Side-chain changes in a minibinder against an extensin-like domain protein

The target is the extensin-like C-terminal domain-containing protein from the Telluria group.

Target sequence: MPQPSAACKRALADATALCPNRNREADGLMGDSAHQQRKSDHNDGNAFDLTHDPESGVDCNLFSKLALLDFRVSYVIWNRQIYNADLAAKGWRPYTGKNGHTHHMHVSVRADLRDIGSPWPWASLES

Starting binder sequence: MNLNSDEIDDLMKFLKKRRSRVYRIIGKAYEKEGPTPRLIKLSAQVKEAMDEVFSYLEEKKRKQ

Structure prediction before any mutation:
């Protein structure tokens, strides 16, 4: 069985290191598996959900932009919008899925880069 | 003469392998030096250029 990717595990670990008291209730490591896609997303292990908690310092309005700077990211869903890096000219577009992603952001990583556990851009934010 | 859809697909497959190799090299640099502001900025610029190339090619393919 596949495991959560090193890239995705590092993304959440870096957020916790920056903001140790952050809310994790909407976190996920197997895509949006907590919501209904467990079987398919668990098999991939190539996505993470990061809880939106601006009071602790994890503001997904900022973190979604930072995620798009990372070379591993294929797409981000946040606040009723989706950004697909392979369609960068289209920018953010409305996301019509049932879950509006207003309490967390979803980030998918490219499968061929999933094993790269390098720091994410928010690791360099100073506390 | 413009590239046809099959030629664009072949070019994208070729470039995707090169992109993966470049990004793996960048990942090694992150592990060696850590996430310095300079390395983060440079890697983001490389990613943005790559994304624009693929977005351009996808658009050209769609218009075929």
């Amino acid at each position: 069985m596949p495991q959560p990717s090193a890239a995705c595990k590092r993304a959440l670990a870096d957020a916790t290191a920056l903001c140790p008291n952050r809310n994790r209730e909407a976190d996920g490591l197997m895509g949006d598996s907590a919501h209904q896609q467990r079987k398919s997303d668990h098999n991939d292990g190539n996505a993470f959900d990061l809880t939106h908690d601006p009071e602790s310092g994890v503001d997904c309005n900022l973190f979604s932009k930072l995620a798009l700077l990372d070379f591993r990211v294929s797409y981000v869903i946040w606040n009723r919008q989706i950004y697909n890096a392979d369609l960068a000219a289209k920018g953010w577009r409305p996301y019509t899925g049932k879950n509006g992603h207003t309490h967390h952001m979803h980030v998918s990583v490219r499968a061929d880069l999933r094993d790269i556990g390098s720091p994410w851009p928010w690791a360099s934010l100073e506390s | 003469m413009n590239l046809n859809s099959d030629e664009i697909d072949d070019l994208m497959k070729f470039l995707k392998k090169r992109r993966s190799r470049v990004y793996r090299i960048i990942g090694k640099a992150y592990e060696k030096e850590g996430p310095t502001p300079r390395l983060i900025k440079l890697s983001a610029q490389v990613k943005e250029a790559m994304d624009e190339v693929f977005s351009y090619l996808e658009e050209k393919k769609r218009k075929q």

All structures and binding changes described here are computed predictions, not laboratory measurements.

The first variant carries E48L, replacing a glutamate in the binder's second helix that has no persistent target contact. Predicted binding is improved, and the variant becomes the parent sequence for further edits. The leucine also lacks a steady partner, although the backbone of binder P35 gains a hydrogen bond to target S124. The local contacts do not explain the gain.

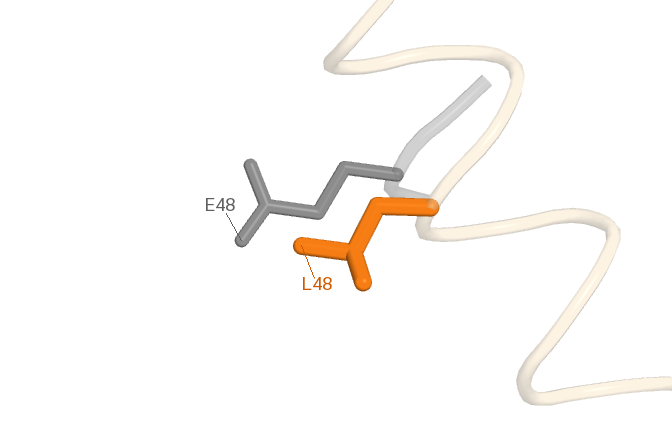
The E48L site, with the old side chain gray and the new one orange; target residues, blue in other close-ups, are too distant to appear. In every panel, a dashed line is a polar contact in that particular model; some don't hold up in repeat predictions, and the text doesn't count them.

E31K reverses the charge of a first-helix glutamate that forms a salt bridge with target R10 and rests against target S118. Predicted affinity decreases sharply, and no reliable binding mode emerges. A lysine here probably turns attraction to the arginine into repulsion.

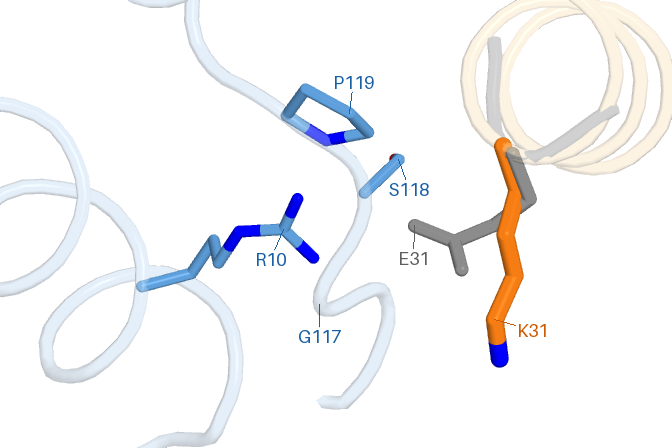
E31K beside target R10, S118 and P119.

Y23M replaces a first-helix tyrosine lying against target F71 and L113. Predicted binding is essentially unchanged, and the parent sequence keeps its tyrosine. Methionine contacts target F71, R72 and I116, while binder R24 loses its links to target D112 and D115. A long, flexible nonpolar chain can apparently stand in for the ring.

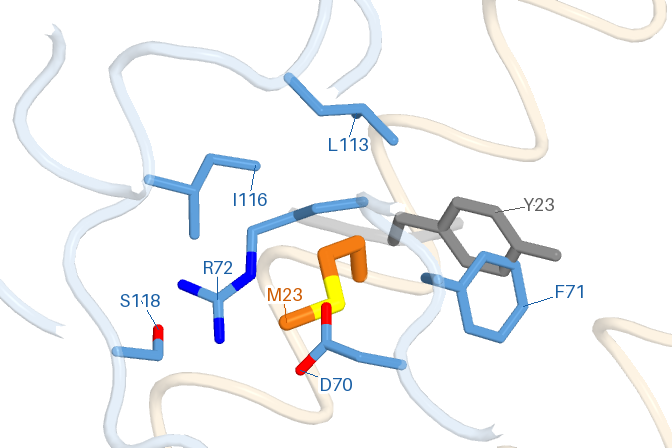
Y23M among target F71, R72, L113 and I116.

I26K+G27Y alters two first-helix neighbors: I26 touches target F71, and the G27 backbone hydrogen-bonds to target S118. The variant underperforms badly in silico and has no well-defined placement. A charge beside the phenyl ring or a bulky group where the helix runs close to the target could each be responsible.

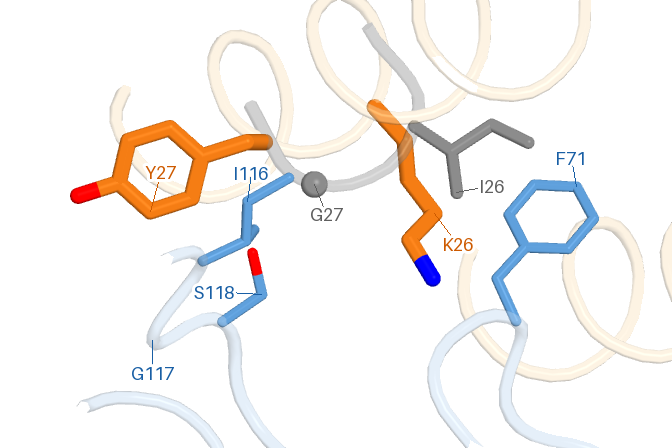
I26K+G27Y with target F71, I116 and S118.

In Y30E+D51M, the first-helix tyrosine contacts target F71, S118 and P119, while the second-helix aspartate touches target A85 and pairs with target R110. Predicted binding is reduced, and the docking becomes uncertain. The pair gives up both a nonpolar surface and a salt bridge, whose costs cannot be separated.

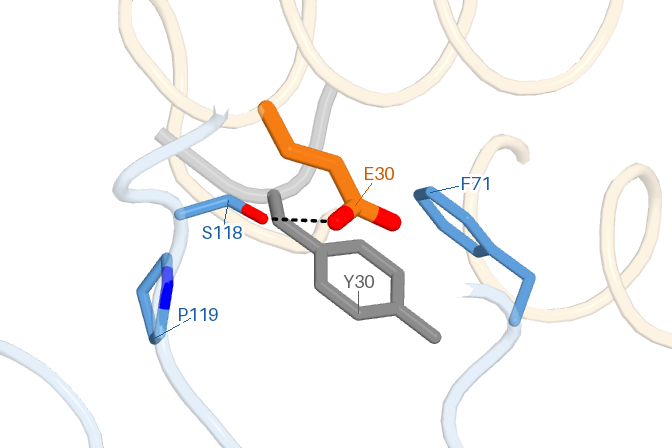
Y30E near target F71, S118 and P119.

G27A adds a methyl group to the glycine whose backbone bonds to target S118. The edit is predicted to stabilize the complex and is carried forward. Alanine grazes target I116 and S118, and binder L48 now reaches target L69, although binder E31 loses its salt bridge. Alanine probably steadies the helix while remaining small enough for the gap.

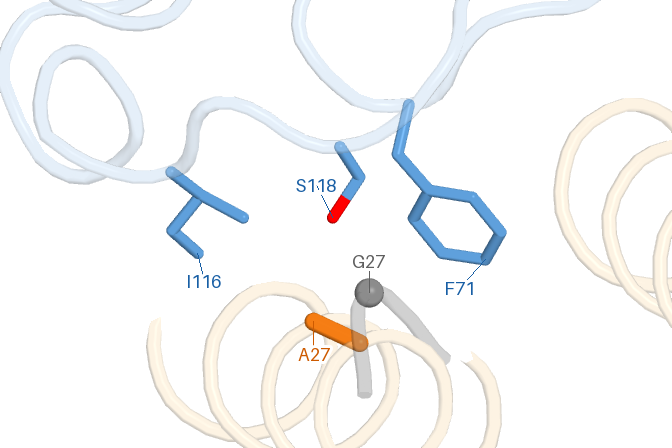
G27A facing target F71, I116 and S118.

R24W+Y30M changes two first-helix residues. R24 bonds to the backbone of target D112, pairs with target D115 and lies along target I116, while Y30 meets target S118 and P119. Predicted affinity decreases steeply, leaving no dependable arrangement of the chains. Losing a positive charge beside two aspartates is a plausible cause, though neither edit is tested alone.

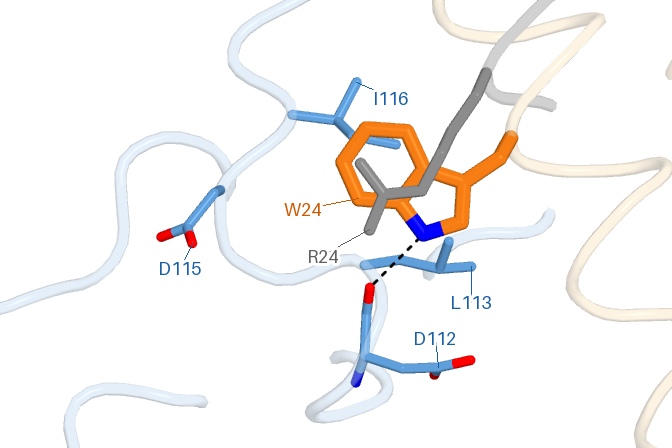
R24W with target D112, D115 and I116.

Y23L+I40T replaces the tyrosine that now contacts target F71, R72, L113 and I116, together with a second-helix isoleucine that only brushes target S124. The pair is predicted to diminish binding greatly, and the binder's position is unresolved. Leucine may lack the reach of tyrosine or methionine, but the polar threonine could also contribute.

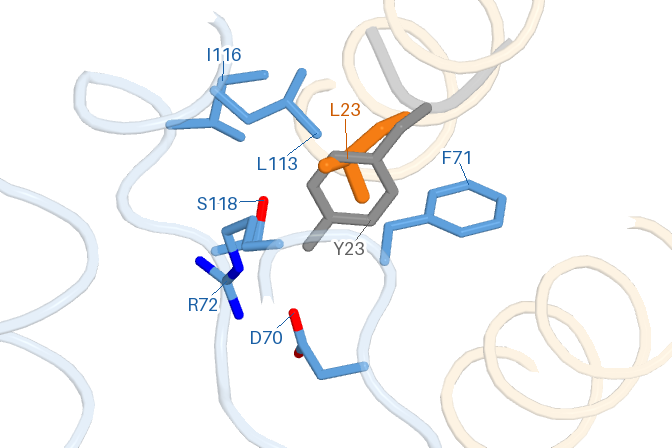
Y23L surrounded by target F71, R72, L113 and I116.

K47T shortens a second-helix lysine that runs along target L69, D70 and F71 and hydrogen-bonds to the backbone of target L68. This single edit is predicted to destabilize the complex severely, and no clear binding mode remains. Threonine is probably too short to supply either the lysine's extended hydrocarbon surface or its hydrogen bond.

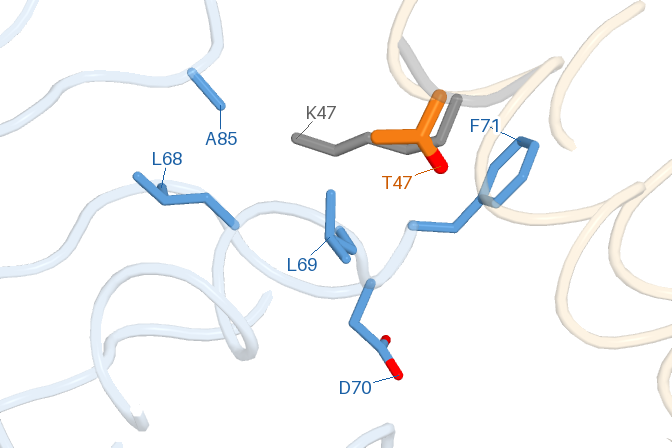
K47T overlaid on the parent's pose, with target L68, L69, D70 and F71.

P35S+A44I edits a loop proline touching target P119 and a second-helix alanine touching target L69. The variant outperforms the parent sequence in silico and replaces it. Serine only skims target P119, isoleucine keeps the L69 contact, and binder A27 settles against target I116. A larger nonpolar group may fit the leucine better, or the loop may benefit from flexibility.

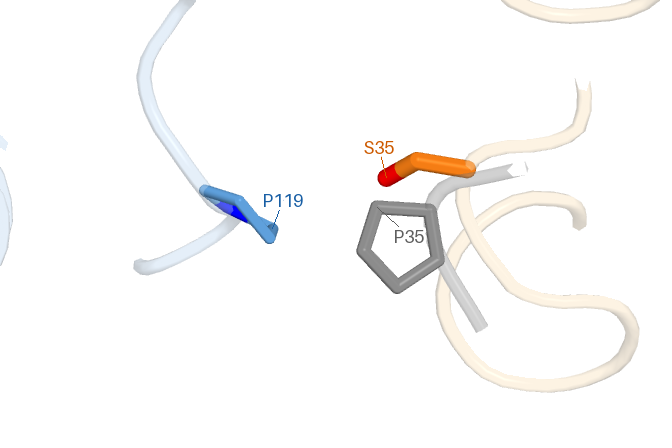
P35S next to target P119.

S20D+Y30M replaces a first-helix serine hydrogen-bonded to target D112 and the tyrosine now resting on target S118. Predicted affinity increases, and both edits are kept. The binder shifts: M30 meets target F71, D20 lightly touches target R110, and R24 moves its salt bridge from target D115 to D112. Binder K16 also bonds to the backbone of target D86. The gain may come from this repositioning as a whole. Since methionine is acceptable here, R24W looks the likelier liability in R24W+Y30M.

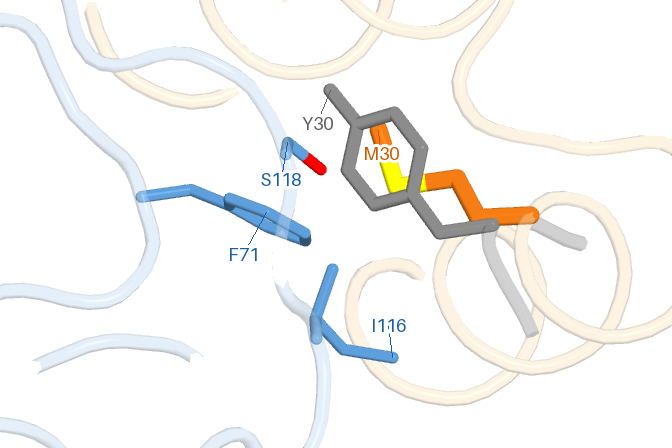
Y30M with target F71, I116 and S118, the earlier binder overlaid on the variant's pose.

A27I+F54I enlarges the alanine against target I116 and replaces a second-helix phenylalanine with no lasting target contact. Predicted binding is strongly reduced, with no trustworthy placement. Crowding at position 27 would agree with the G27Y variant, but both observations involve a second edit.

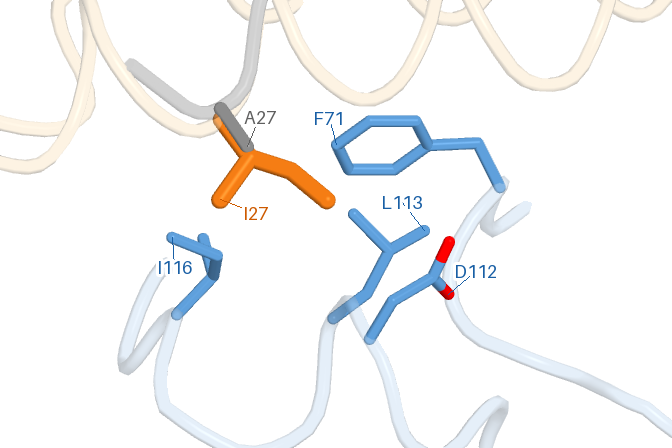
A27I overlaid on the parent's pose, near target F71, L113 and I116.

Y23V+M30H changes two binder residues that contact target F71, the tyrosine also reaching target R110 and L113. In silico the variant underperforms by a wide margin and does not dock convincingly. A short valine and a more polar histidine probably cover the target's phenyl ring poorly.

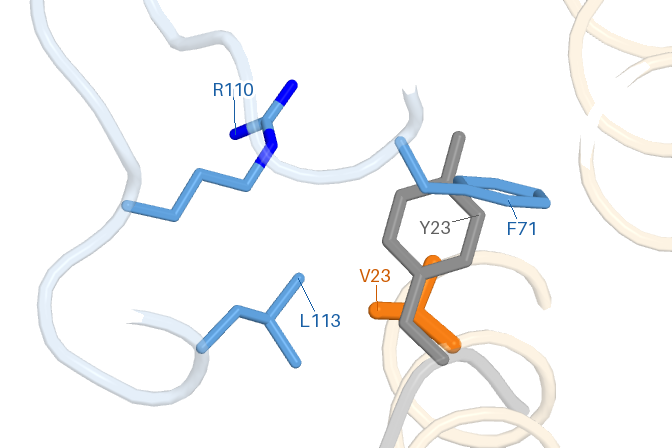
Y23V with target F71, R110 and L113.

K16Y+S43I replaces the first-helix lysine bonded to the backbone of target D86 and a second-helix serine beside target F71. Predicted affinity decreases markedly. Both new residues keep those contacts, but binder I26 loses target F71 and binder Y23 loses target R110. The added bulk may displace neighboring side chains, although the contacts hardly explain so large a loss.

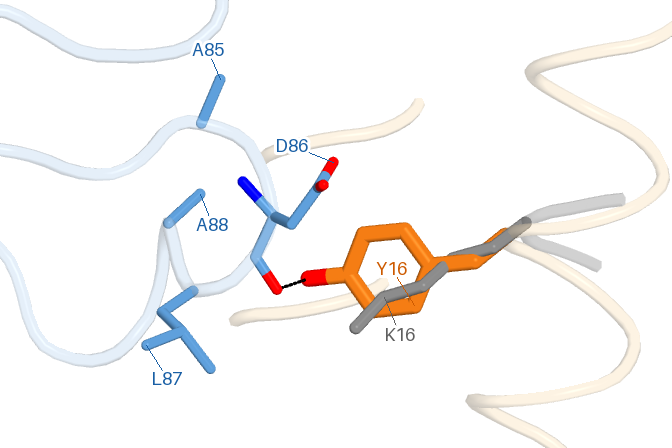
K16Y alongside target A85, D86, L87 and A88.

Y23I+R24V exchanges the tyrosine against target F71, R110 and L113 and the arginine paired with target D112. The edits are predicted to diminish binding substantially, and the interface is no longer well defined. Short, branched side chains probably cannot span the same distances, and valine cannot form a salt bridge.

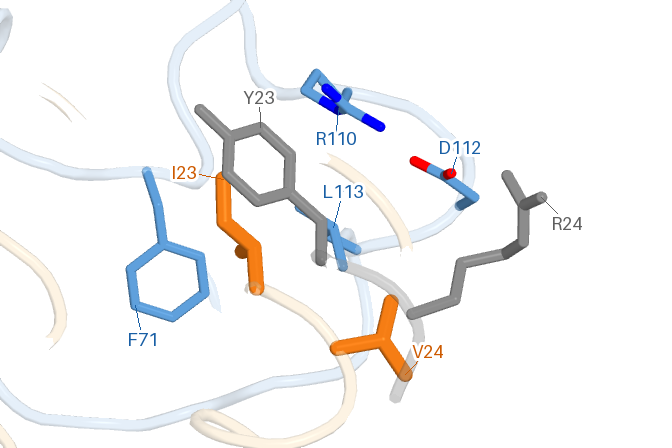
Y23I+R24V opposite target F71, R110, D112 and L113.

In I26M+S35N, the original isoleucine touches target F71 and the loop serine now hydrogen-bonds to target S118. Predicted binding is greatly reduced, and the binder's orientation is uncertain. Each edit roughly preserves polarity, which suggests that shape matters at one or both sites.

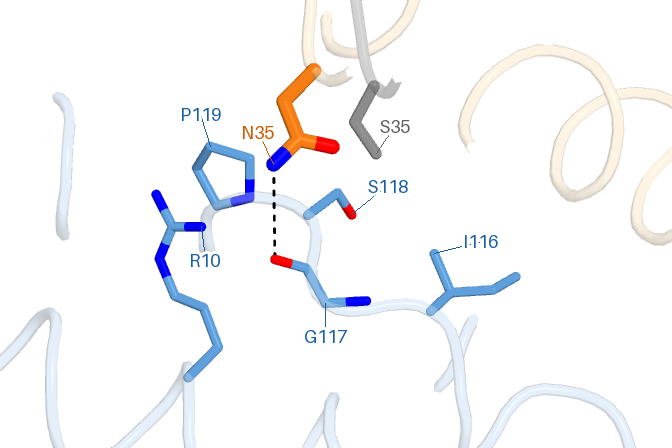
S35N near target R10, S118 and P119.

F54I now appears alone, at a position that still has no regular target partner. It is predicted to destabilize the complex heavily, leaving no credible docking. Interface contacts offer no explanation, but the ring may support the binder's own fold. This edit could account for the A27I+F54I result, so the effect of A27I remains unknown.

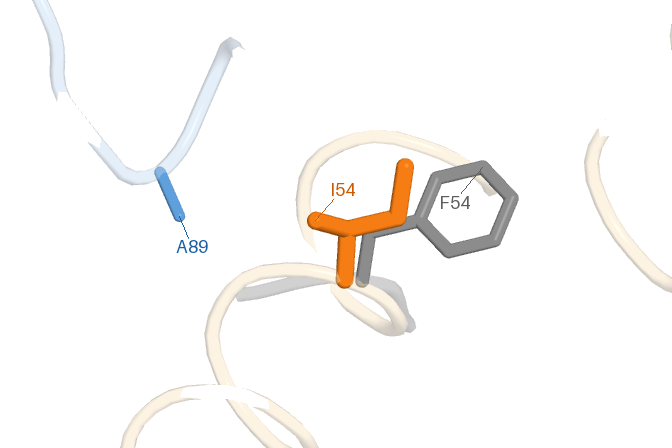
F54I overlaid on the parent's pose, with target A89.

F14L+S55I replaces a first-helix phenylalanine lacking stable target contacts and a second-helix serine that just reaches target A89. The pair is predicted to boost binding and is retained. L14 likewise has no steady partner, whereas I55 lies against target A88 and A89. The added nonpolar contact is a likely reason, although F14L may contribute.

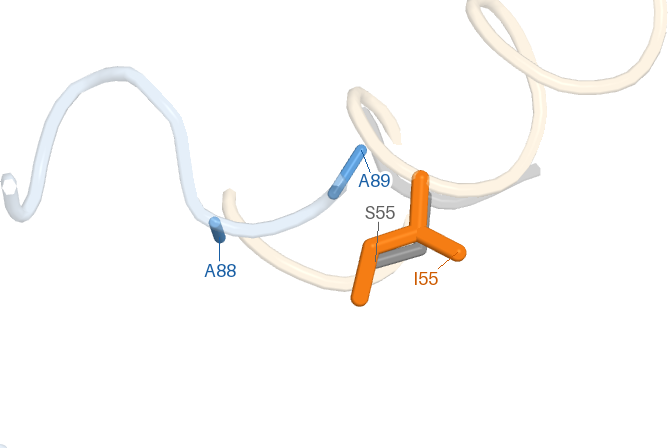
S55I beside target A88 and A89.

This last variant, F14L+S20D+G27A+Y30M+P35S+A44I+E48L+S55I relative to the start, is the best overall and far outperforms the starting binder in silico.

Final binder sequence: MNLNSDEIDDLMKLLKKRRDRVYRIIAKAMEKEGSTPRLIKLSIQVKLAMDEVFIYLEEKKRKQ

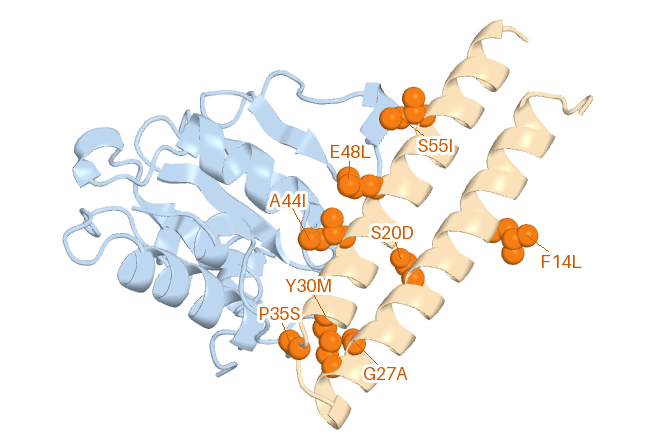
The final complex, with the target pale blue, the binder pale orange and side chains that differ from the start as orange spheres.

The predictions favor a binder that surrounds target F71 using Y23, I26, M30, S43 and K47. Binder position 23 suits tyrosine or methionine, and position 47 favors a long lysine that also bonds to the backbone of target L68. Around this center, the favored polar contacts join binder K16 and R19 to target D86, binder R24 to target D112, and binder S35 to target S118. The preferred designs also place alanine at position 27 against target I116, larger aliphatic residues at 44 and 48 near target L69, and isoleucine at 55 against target A88 and A89.

The clearest changes to avoid, each predicted to weaken binding on its own, are charge reversal at binder E31, shortening K47 to threonine, and replacing F54 with isoleucine despite its lack of target contacts. Paired edits argue more tentatively against short branched residues at binder position 23, loss of R24, charges facing target F71, and added bulk at binder positions 16, 27 and 43.